The surface this antibody Fv covers on its target, a YchJ-like middle NTF2-like domain-containing protein from Bacteroidota, has two parts: a loop that meets the heavy chain (HC) and a patch of strands that meets the light chain (LC).

Target sequence: MNCNCGSNNPYGTCCMPFIEGHHQAPTAESLMRSRYTAFTLANIDYLMKTHHVSTRPIKDKLEILNWAKSVQWMGLTILNTQKGKAHDKDGIVEFKALYIENGTLQAIHEKSLFRNEKGIWYYVSGQHY

Starting design: VH: QVQLQESGPGLVKPSETLSLTCTVSGFSISDYNWHWVRQAPGKGLEWLGVILPQGETHYNTPFTSRLTISVDTSKNQFSLKLSSVTAADTAVYYCARREQTAFDHWGQGTLVTVSS VL: EIVLTQSPDFQSVTPKEKVTITCRASQSVVFELHWYQQKPDQSPKLLIKHASTLQSGIPSRFSGSGSGTDFTLTINSLEAEDAATYYCQQGYDEERTFGQGTKLEIK

The two are predicted to dock like this:
Amino acid sequence: MNCNCGSNNPYGTCCMPFIEGHHQAPTAESLMRSRYTAFTLANIDYLMKTHHVSTRPIKDKLEILNWAKSVQWMGLTILNTQKGKAHDKDGIVEFKALYIENGTLQAIHEKSLFRNEKGIWYYVSGQHY
Amino acid sequence: QVQLQESGPGLVKPSETLSLTCTVSGFSISDYNWHWVRQAPGKGLEWLGVILPQGETHYNTPFTSRLTISVDTSKNQFSLKLSSVTAADTAVYYCARREQTAFDHWGQGTLVTVSS
Amino acid sequence: EIVLTQSPDFQSVTPKEKVTITCRASQSVVFELHWYQQKPDQSPKLLIKHASTLQSGIPSRFSGSGSGTDFTLTINSLEAEDAATYYCQQGYDEERTFGQGTKLEIK
């Protein structure tokens, strides 16, 4: 079946290798797509592991899990990227994620900062619109 | 109702160790990153270091040989020790909570004077 | 080390006027630039995070803009209670740094 991240690739060849821990996401964009897919799967462990330790929302772990389960995810659109290639130190991915919460369509519009440490990409923080 | 309160001696002799404690109420200390920042009288803010929930620390480079930050989860406190102090270490010391990459809550600050 | 340089160091201003404070970083901090207000004998207070996000409880006359190396804090109708020292702070590097501060006084 196609991956929830909107790549039009099968899940097994798109985000699953990253979420299941077989491979590291090679770019900031691929990490962003895999984290969105993890939200749609309520995979809180992947979300915590791929969040940079300096900003990781440990206190909100259960709240995030419950929220991810409570909404109907409607899709991810990548709007822009700056840097974030395999050898870059950091990268920015701007995206919009749509979801239905309590019967109402909602959107996350975020410009997200990612950081590459020793070949591993992490989400750091986001500027929200 | 997050509150941070610095405590410790207000006077420290040169060459001794400055020791401060920040007591946190309203939140579990295990849930956030905790920082020390200082401000010499009439001067700007200077970041000292951070302790992460799992105990990892990062110190401002000039302080790496003299600074220790630690946590006591049973008391919901974190602490600063700065060894071999001089008059240059006289400052108001703040503890602060980090939300993402900004400091969203600060203690009231405590003045520590280094004097013979 | 990322050096933040604020301008001006000091400004004497009239109530109701627009005030602009700048912060220039020695290298790109992307959007990881935060603004604080510190009144005499008080601890700093976060005004704006991530360049432009106004914090809850902060009056709407405060705004922030910029990205990369150049950032601006604007006060769009200065009030007497805004007399304070303002600091920018970068959150991009683990070793946090602050600007030297901008002191605003009321004429």

Binder residues are marked HC or LC, and numbering runs sequentially along each chain. All structures and outcomes here are computed predictions, untested by experiment. Each design is compared with the current lead, which at first is the starting design.

Problem: HC Arg98, in CDR-H3, rests against target Ser54 and hydrogen-bonds to its backbone. What happens with leucine in place of HC Arg98?

Solution: Predicted binding is about the same, and the lead stays. Leucine only grazes Ser54, while HC Gln100 settles against target Ser125, LC His50 settles against target Gln127, and LC Glu94 nears the like-charged target Glu117. The arginine's hydrogen bond seems dispensable, or is offset by the new packing.

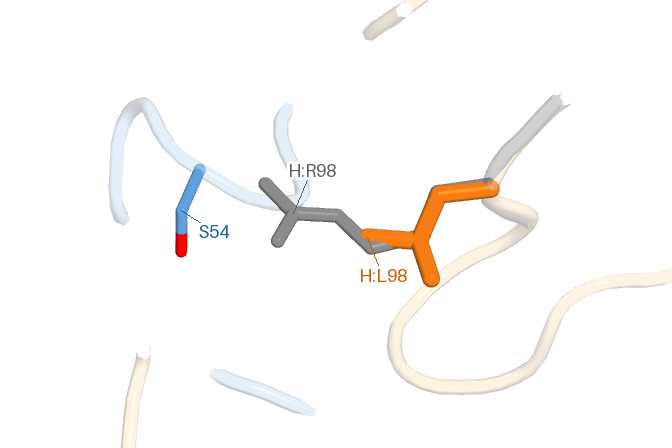
Leucine (orange) in place of HC Arg98 (gray), with target Ser54 (blue). Dashes in these pictures mark polar contacts in a single prediction; some don't hold up in repeat predictions, and the text doesn't count them.

Problem: LC Phe31, in CDR-L1, lies across target Lys111, Ser112, Leu113, Gly126 and Gln127. How does leucine in place of LC Phe31 fare?

Solution: The predicted loss is large, so phenylalanine stays. The binder can no longer be placed reliably, leaving no new contacts to read. A broad, flat ring probably covers these strands in a way that a smaller, branched side chain cannot.

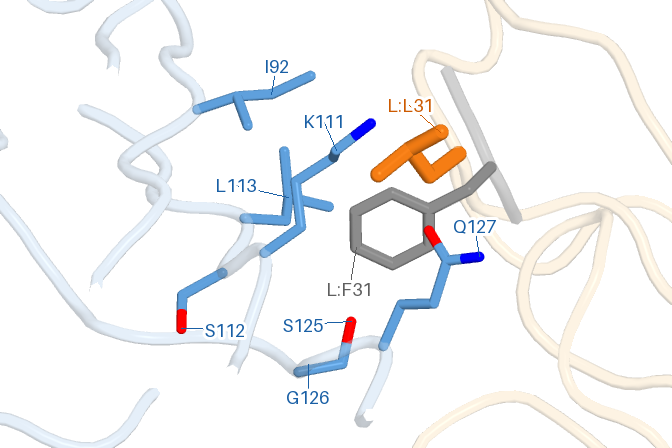
Leucine in place of LC Phe31, with target Ile92, Lys111 to Leu113 and Ser125 to Gln127.

Problem: LC Glu94, in CDR-L3, only brushes target Ser54. What follows from tyrosine in place of LC Glu94?

Solution: This design is predicted to bind far worse and is dropped. Its position on the target is uncertain, and the glutamate's faint contact does not explain the result. The ring's bulk or the missing charge may disturb neighbouring binder loops.

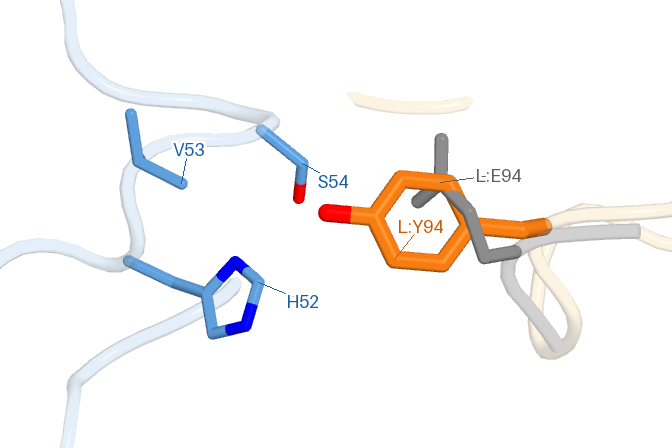
Tyrosine in place of LC Glu94, with target His52, Val53 and Ser54.

Problem: HC Pro53, in CDR-H2, sits against Ile58 of the target loop. What does tyrosine in place of HC Pro53 do?

Solution: It brings a predicted gain, and this design becomes the current lead. Tyrosine keeps the Ile58 contact, reaches target Val53 and hydrogen-bonds to target Arg56. Its larger ring likely suits this spot by spanning the loop's hydrophobic side chains.

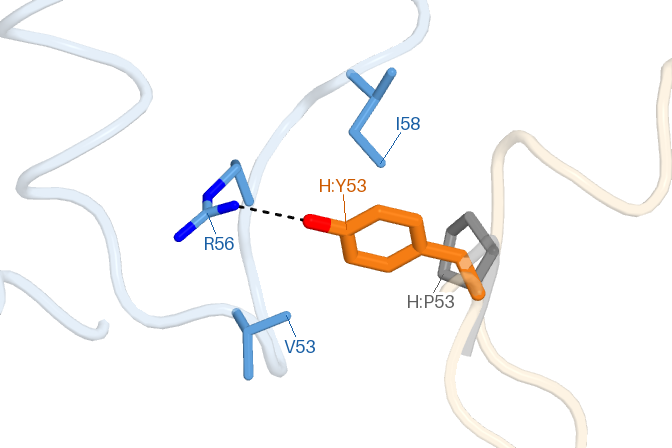
Tyrosine in place of HC Pro53, with target Val53, Arg56 and Ile58.

Problem: HC Asp31, in CDR-H1, leans on target Lys59. LC Glu32, in CDR-L1, touches target Leu113 and hydrogen-bonds to target Ser125. What comes of isoleucine in place of HC Asp31 together with serine in place of LC Glu32?

Solution: A large predicted loss follows, and neither mutation is kept. No dependable arrangement of the complex emerges. Serine may be too short to reach the glutamate's partners, but this design cannot separate the two mutations.

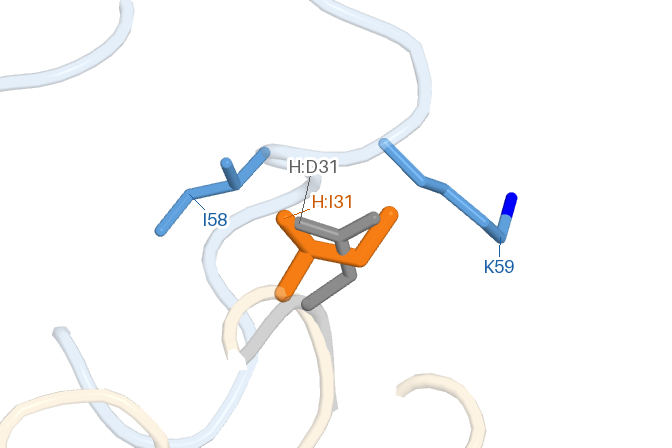
Isoleucine in place of HC Asp31, with target Ile58 and Lys59.

Problem: In the current lead, HC Gln100 in CDR-H3 skims target Ser54 and Thr55, and LC Ser52 in CDR-L2 hardly reaches target Gln127. What about serine in place of HC Gln100 with asparagine in place of LC Ser52?

Solution: The design is predicted to bind better, so both mutations join HC Tyr53 in the lead. Asparagine fits against Gln127, while the new serine only brushes target Ser54, Thr55 and Ser125. The longer reach of asparagine may help, as may the reduced bulk in CDR-H3, but neither can be credited alone.

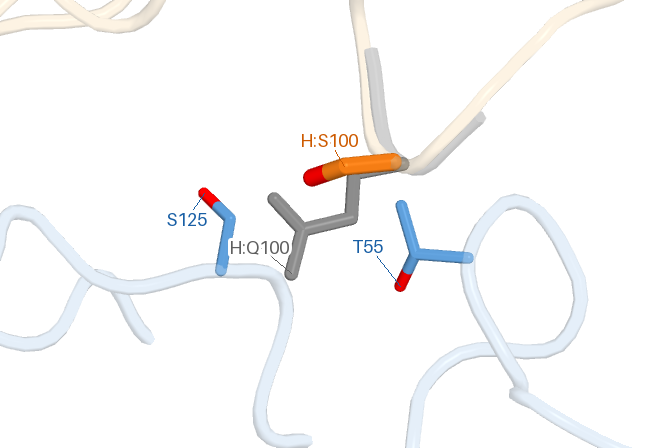
Serine in place of HC Gln100, with target Thr55 and Ser125.

Problem: LC Phe31 now covers target Ser125 as well as its earlier partners. How does leucine in place of LC Phe31 fare in this lead?

Solution: Again the predicted loss is large, with no trustworthy placement of the binder, and phenylalanine is retained. The same result in two backgrounds suggests that the ring is an anchor for which the other mutations cannot compensate.

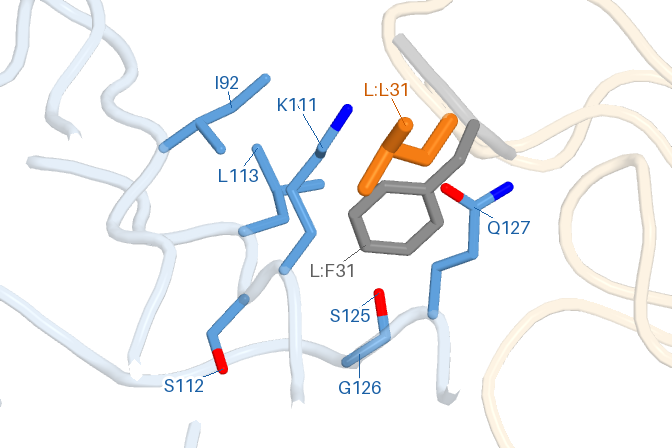
Leucine in place of LC Phe31, with target residues including Leu113, Ser125, Gly126 and Gln127.

Problem: HC Asn33, in CDR-H1, hydrogen-bonds to the backbone of target Ser54. What is the effect of aspartate in place of HC Asn33?

Solution: The design is predicted to bind worse and is set aside. Aspartate loses the hydrogen bond and only grazes target Val53 and Ser54, although HC Arg98 gains contact with target Thr55. The likely reason is that asparagine's amide can donate a hydrogen bond to a backbone carbonyl, which the similarly shaped carboxylate cannot.

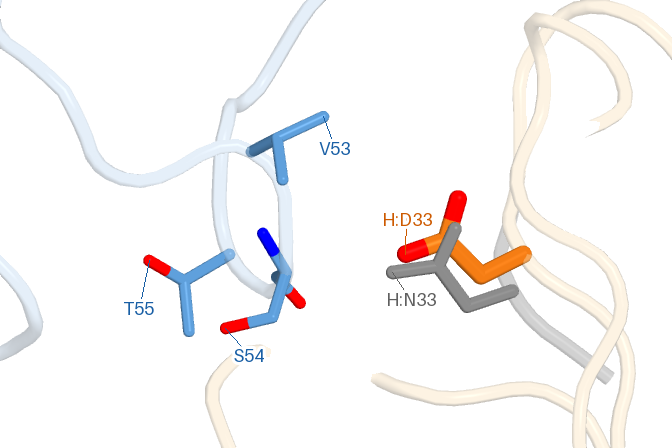
Aspartate in place of HC Asn33, with target Val53, Ser54 and Thr55.

Problem: HC Asp31 still meets target Lys59, and LC Glu32 still engages target Leu113 and Ser125. What results from tryptophan in place of HC Asp31 plus tyrosine in place of LC Glu32?

Solution: Predicted binding is far worse, and the lead is unchanged. The modelled complex is too uncertain to show contacts. Tyrosine might crowd the strands or break the hydrogen bond to Ser125, though from this design alone either mutation could be responsible.

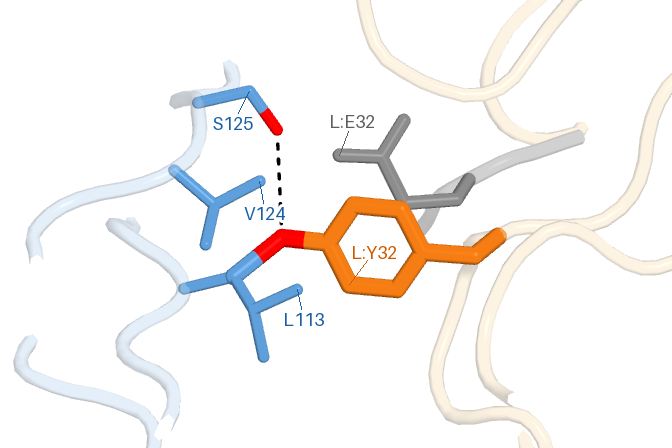
Tyrosine in place of LC Glu32, with target Leu113, Val124 and Ser125.

Problem: HC Tyr53 lies against target Val53 and Ile58 and hydrogen-bonds to target Arg56. What happens with phenylalanine in place of HC Tyr53?

Solution: Little changes in predicted binding, and tyrosine stays. Phenylalanine makes no hydrogen bond but presses against Val53, Arg56 and Ile58. Since the two side chains differ only by a hydroxyl, the ring probably supplies most of the benefit.

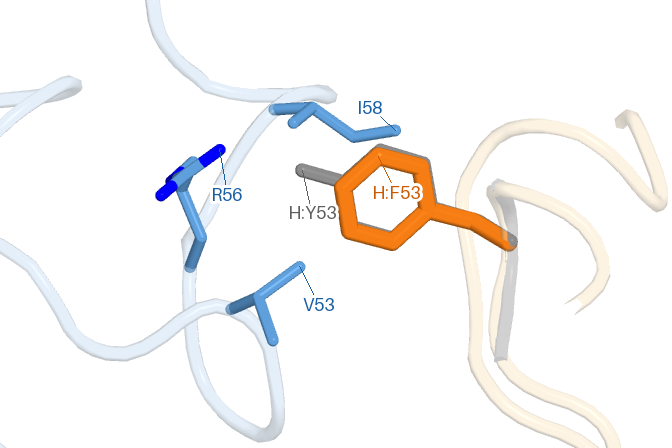
Phenylalanine in place of HC Tyr53, with target Val53, Arg56 and Ile58.

Problem: HC Asp31 puts a negative side chain against the positive target Lys59. How does glutamine in place of HC Asp31 compare?

Solution: The prediction is about level, so the lead holds. Neutral glutamine also rests on Lys59, which suggests that charge attraction contributes little here.

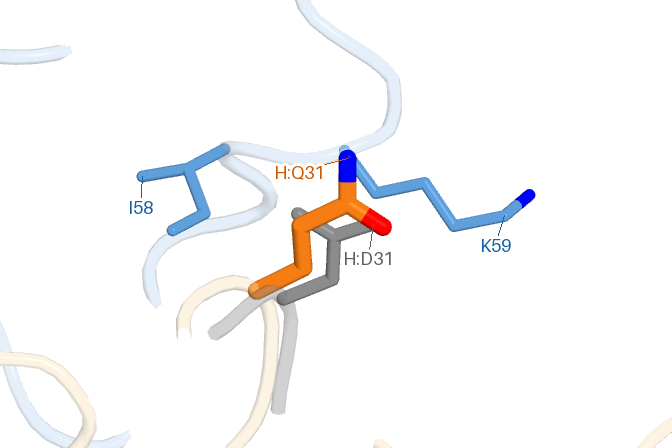
Glutamine in place of HC Asp31, with target Ile58 and Lys59.

Problem: At the same contact with target Lys59, what does phenylalanine in place of HC Asp31 do?

Solution: There is no clear predicted gain or loss, and aspartate remains. The ring touches target Ile58 as well as Lys59, and HC Tyr53 settles against target Arg56. The added contact brings no evident advantage, so a fuller interface need not mean stronger predicted binding.

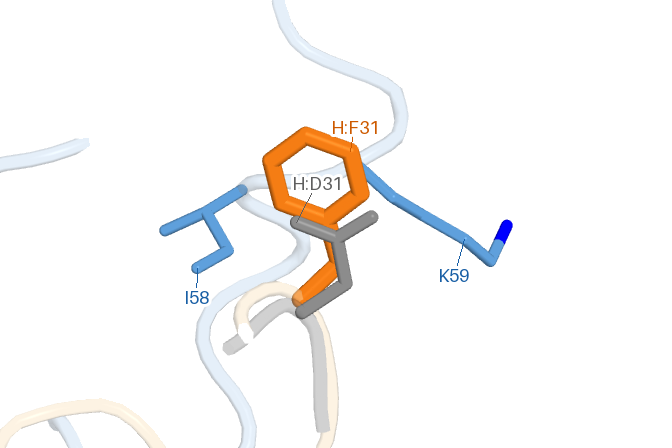
Phenylalanine in place of HC Asp31, with target Ile58 and Lys59.

Problem: HC Arg98 contacts target Ser54 and bonds to its backbone, while LC Glu94 now has no lasting contact with the target. What about glutamate in place of HC Arg98 with aspartate in place of LC Glu94?

Solution: The pair gives a large predicted loss and is discarded. The new glutamate scarcely meets Ser54, and the aspartate finds no consistent partner. Leucine also gave up the arginine's bond without harm, so the contacts do not explain this. An extra negative charge beside HC Glu99 may be unfavorable, or shortening LC Glu94 may matter.

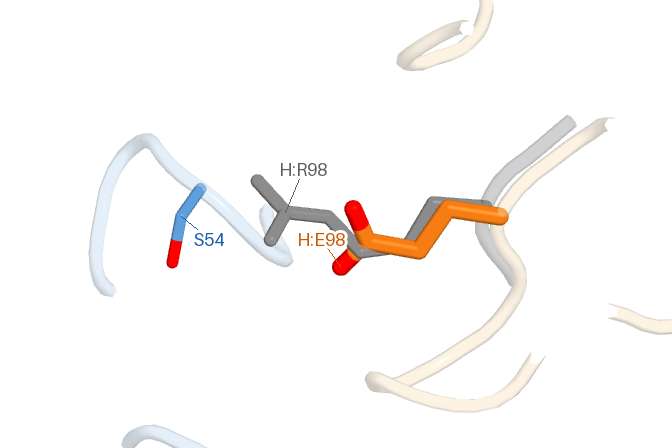
Glutamate in place of HC Arg98, with target Ser54.

Problem: HC Asp31 rests on target Lys59. What happens with tryptophan in place of HC Asp31 as the only mutation?

Solution: It is predicted to bind about as well as the current lead, which stays. Tryptophan keeps the Lys59 contact, and this position appears to have room for bulk. The earlier predicted loss with tryptophan here and tyrosine in place of LC Glu32 therefore probably comes from the LC mutation.

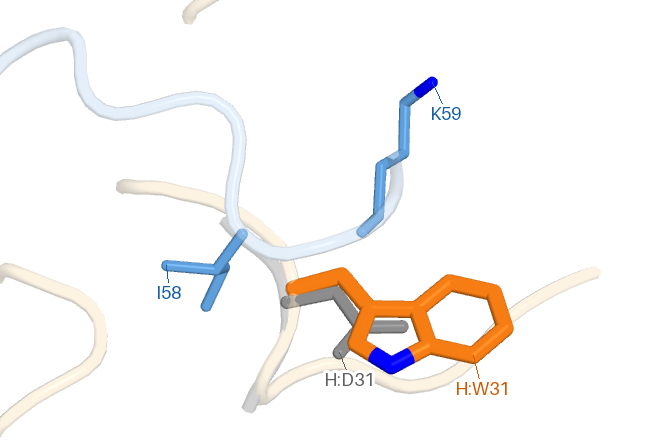
Tryptophan in place of HC Asp31, with target Ile58 and Lys59.

Problem: With HC Asp31 against target Lys59 and HC Arg98 bonded to target Ser54, what follows from tryptophan in place of HC Asp31 plus tyrosine in place of HC Arg98?

Solution: The result is a predicted loss, and neither mutation is carried forward. Tryptophan still meets Lys59, but tyrosine has no stable hold on the target, and LC Asn52 loses its packing against target Gln127. Because tryptophan alone is neutral, tyrosine is the likelier cause, perhaps because its rigid ring shifts nearby loops.

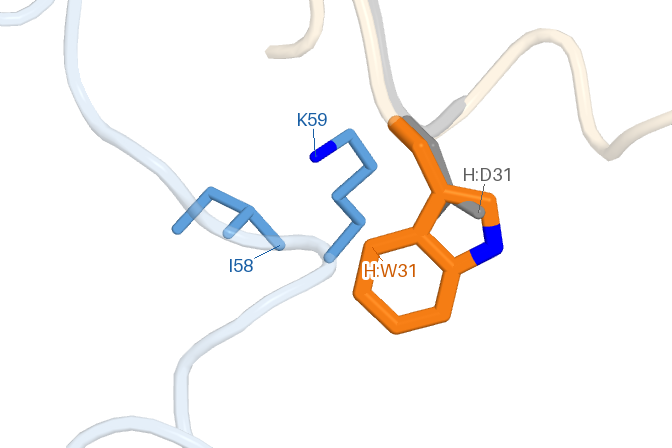
Tryptophan in place of HC Asp31, shown beside target Ile58 and Lys59.

Problem: HC Arg98 lies against target Ser54 and hydrogen-bonds to its backbone. How does threonine in place of HC Arg98 fare?

Solution: This design is predicted to bind better and becomes the current lead. Threonine makes no persistent target contact, and HC Glu99 comes near the like-charged target Asp60, so the contacts do not account for the gain. A small, neutral residue may let CDR-H3 settle more comfortably, which would fit the level result with leucine and the predicted losses in designs carrying tyrosine or glutamate here.

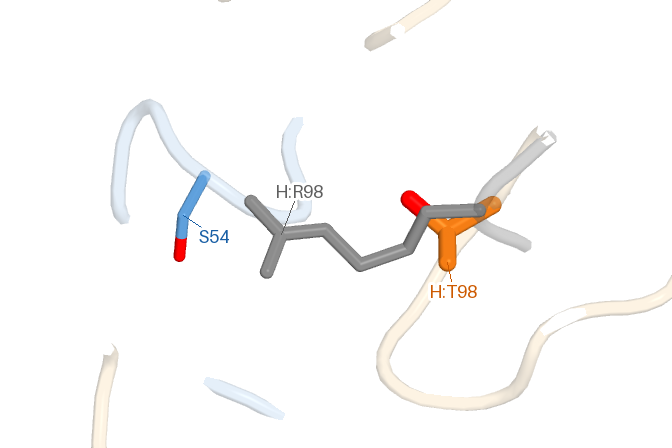
Threonine in place of HC Arg98, with target Ser54.

That design is the best overall. It carries HC Tyr53, HC Thr98, HC Ser100 and LC Asn52, is predicted to bind far better than the start, and has a confidently modelled interface.

Final design: VH: QVQLQESGPGLVKPSETLSLTCTVSGFSISDYNWHWVRQAPGKGLEWLGVILYQGETHYNTPFTSRLTISVDTSKNQFSLKLSSVTAADTAVYYCARTESTAFDHWGQGTLVTVSS VL: EIVLTQSPDFQSVTPKEKVTITCRASQSVVFELHWYQQKPDQSPKLLIKHANTLQSGIPSRFSGSGSGTDFTLTINSLEAEDAATYYCQQGYDEERTFGQGTKLEIK

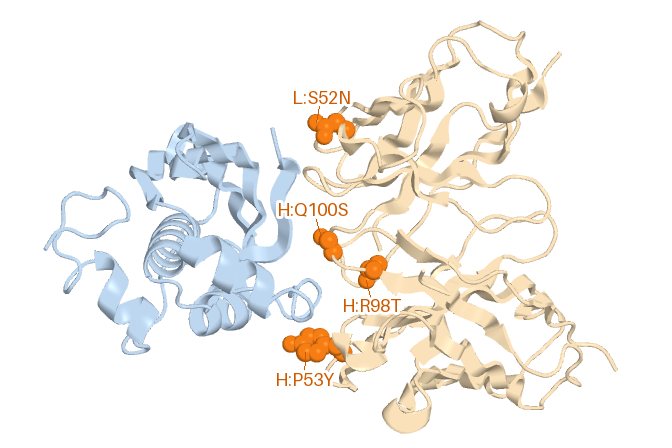
The whole final complex, with the target in pale blue, the binder in pale orange and the side chains that differ from the start as orange spheres.

On the target's strands, the predictions favor the aromatic ring of LC Phe31 and, judging from paired mutations, the glutamate at LC 32 that bonds to target Ser125. LC Val30, LC His50 and LC Tyr92 also contact this patch, though their importance is untested. On the target's loop, the predictions favor an aromatic ring at HC 53 across target Val53 and Ile58, and an amide at HC 33 for the backbone of target Ser54. Small, neutral threonine is preferred at HC 98, and HC Ser100 with LC Asn52 is favored as a pair. HC 31 accepts acidic, amide and aromatic side chains alike.

The predictions argue against leucine at LC 31, aspartate at HC 33 and tyrosine at LC 94. Less directly, they also argue against serine or tyrosine at LC 32, and against a bulky ring or possibly a negative charge at HC 98.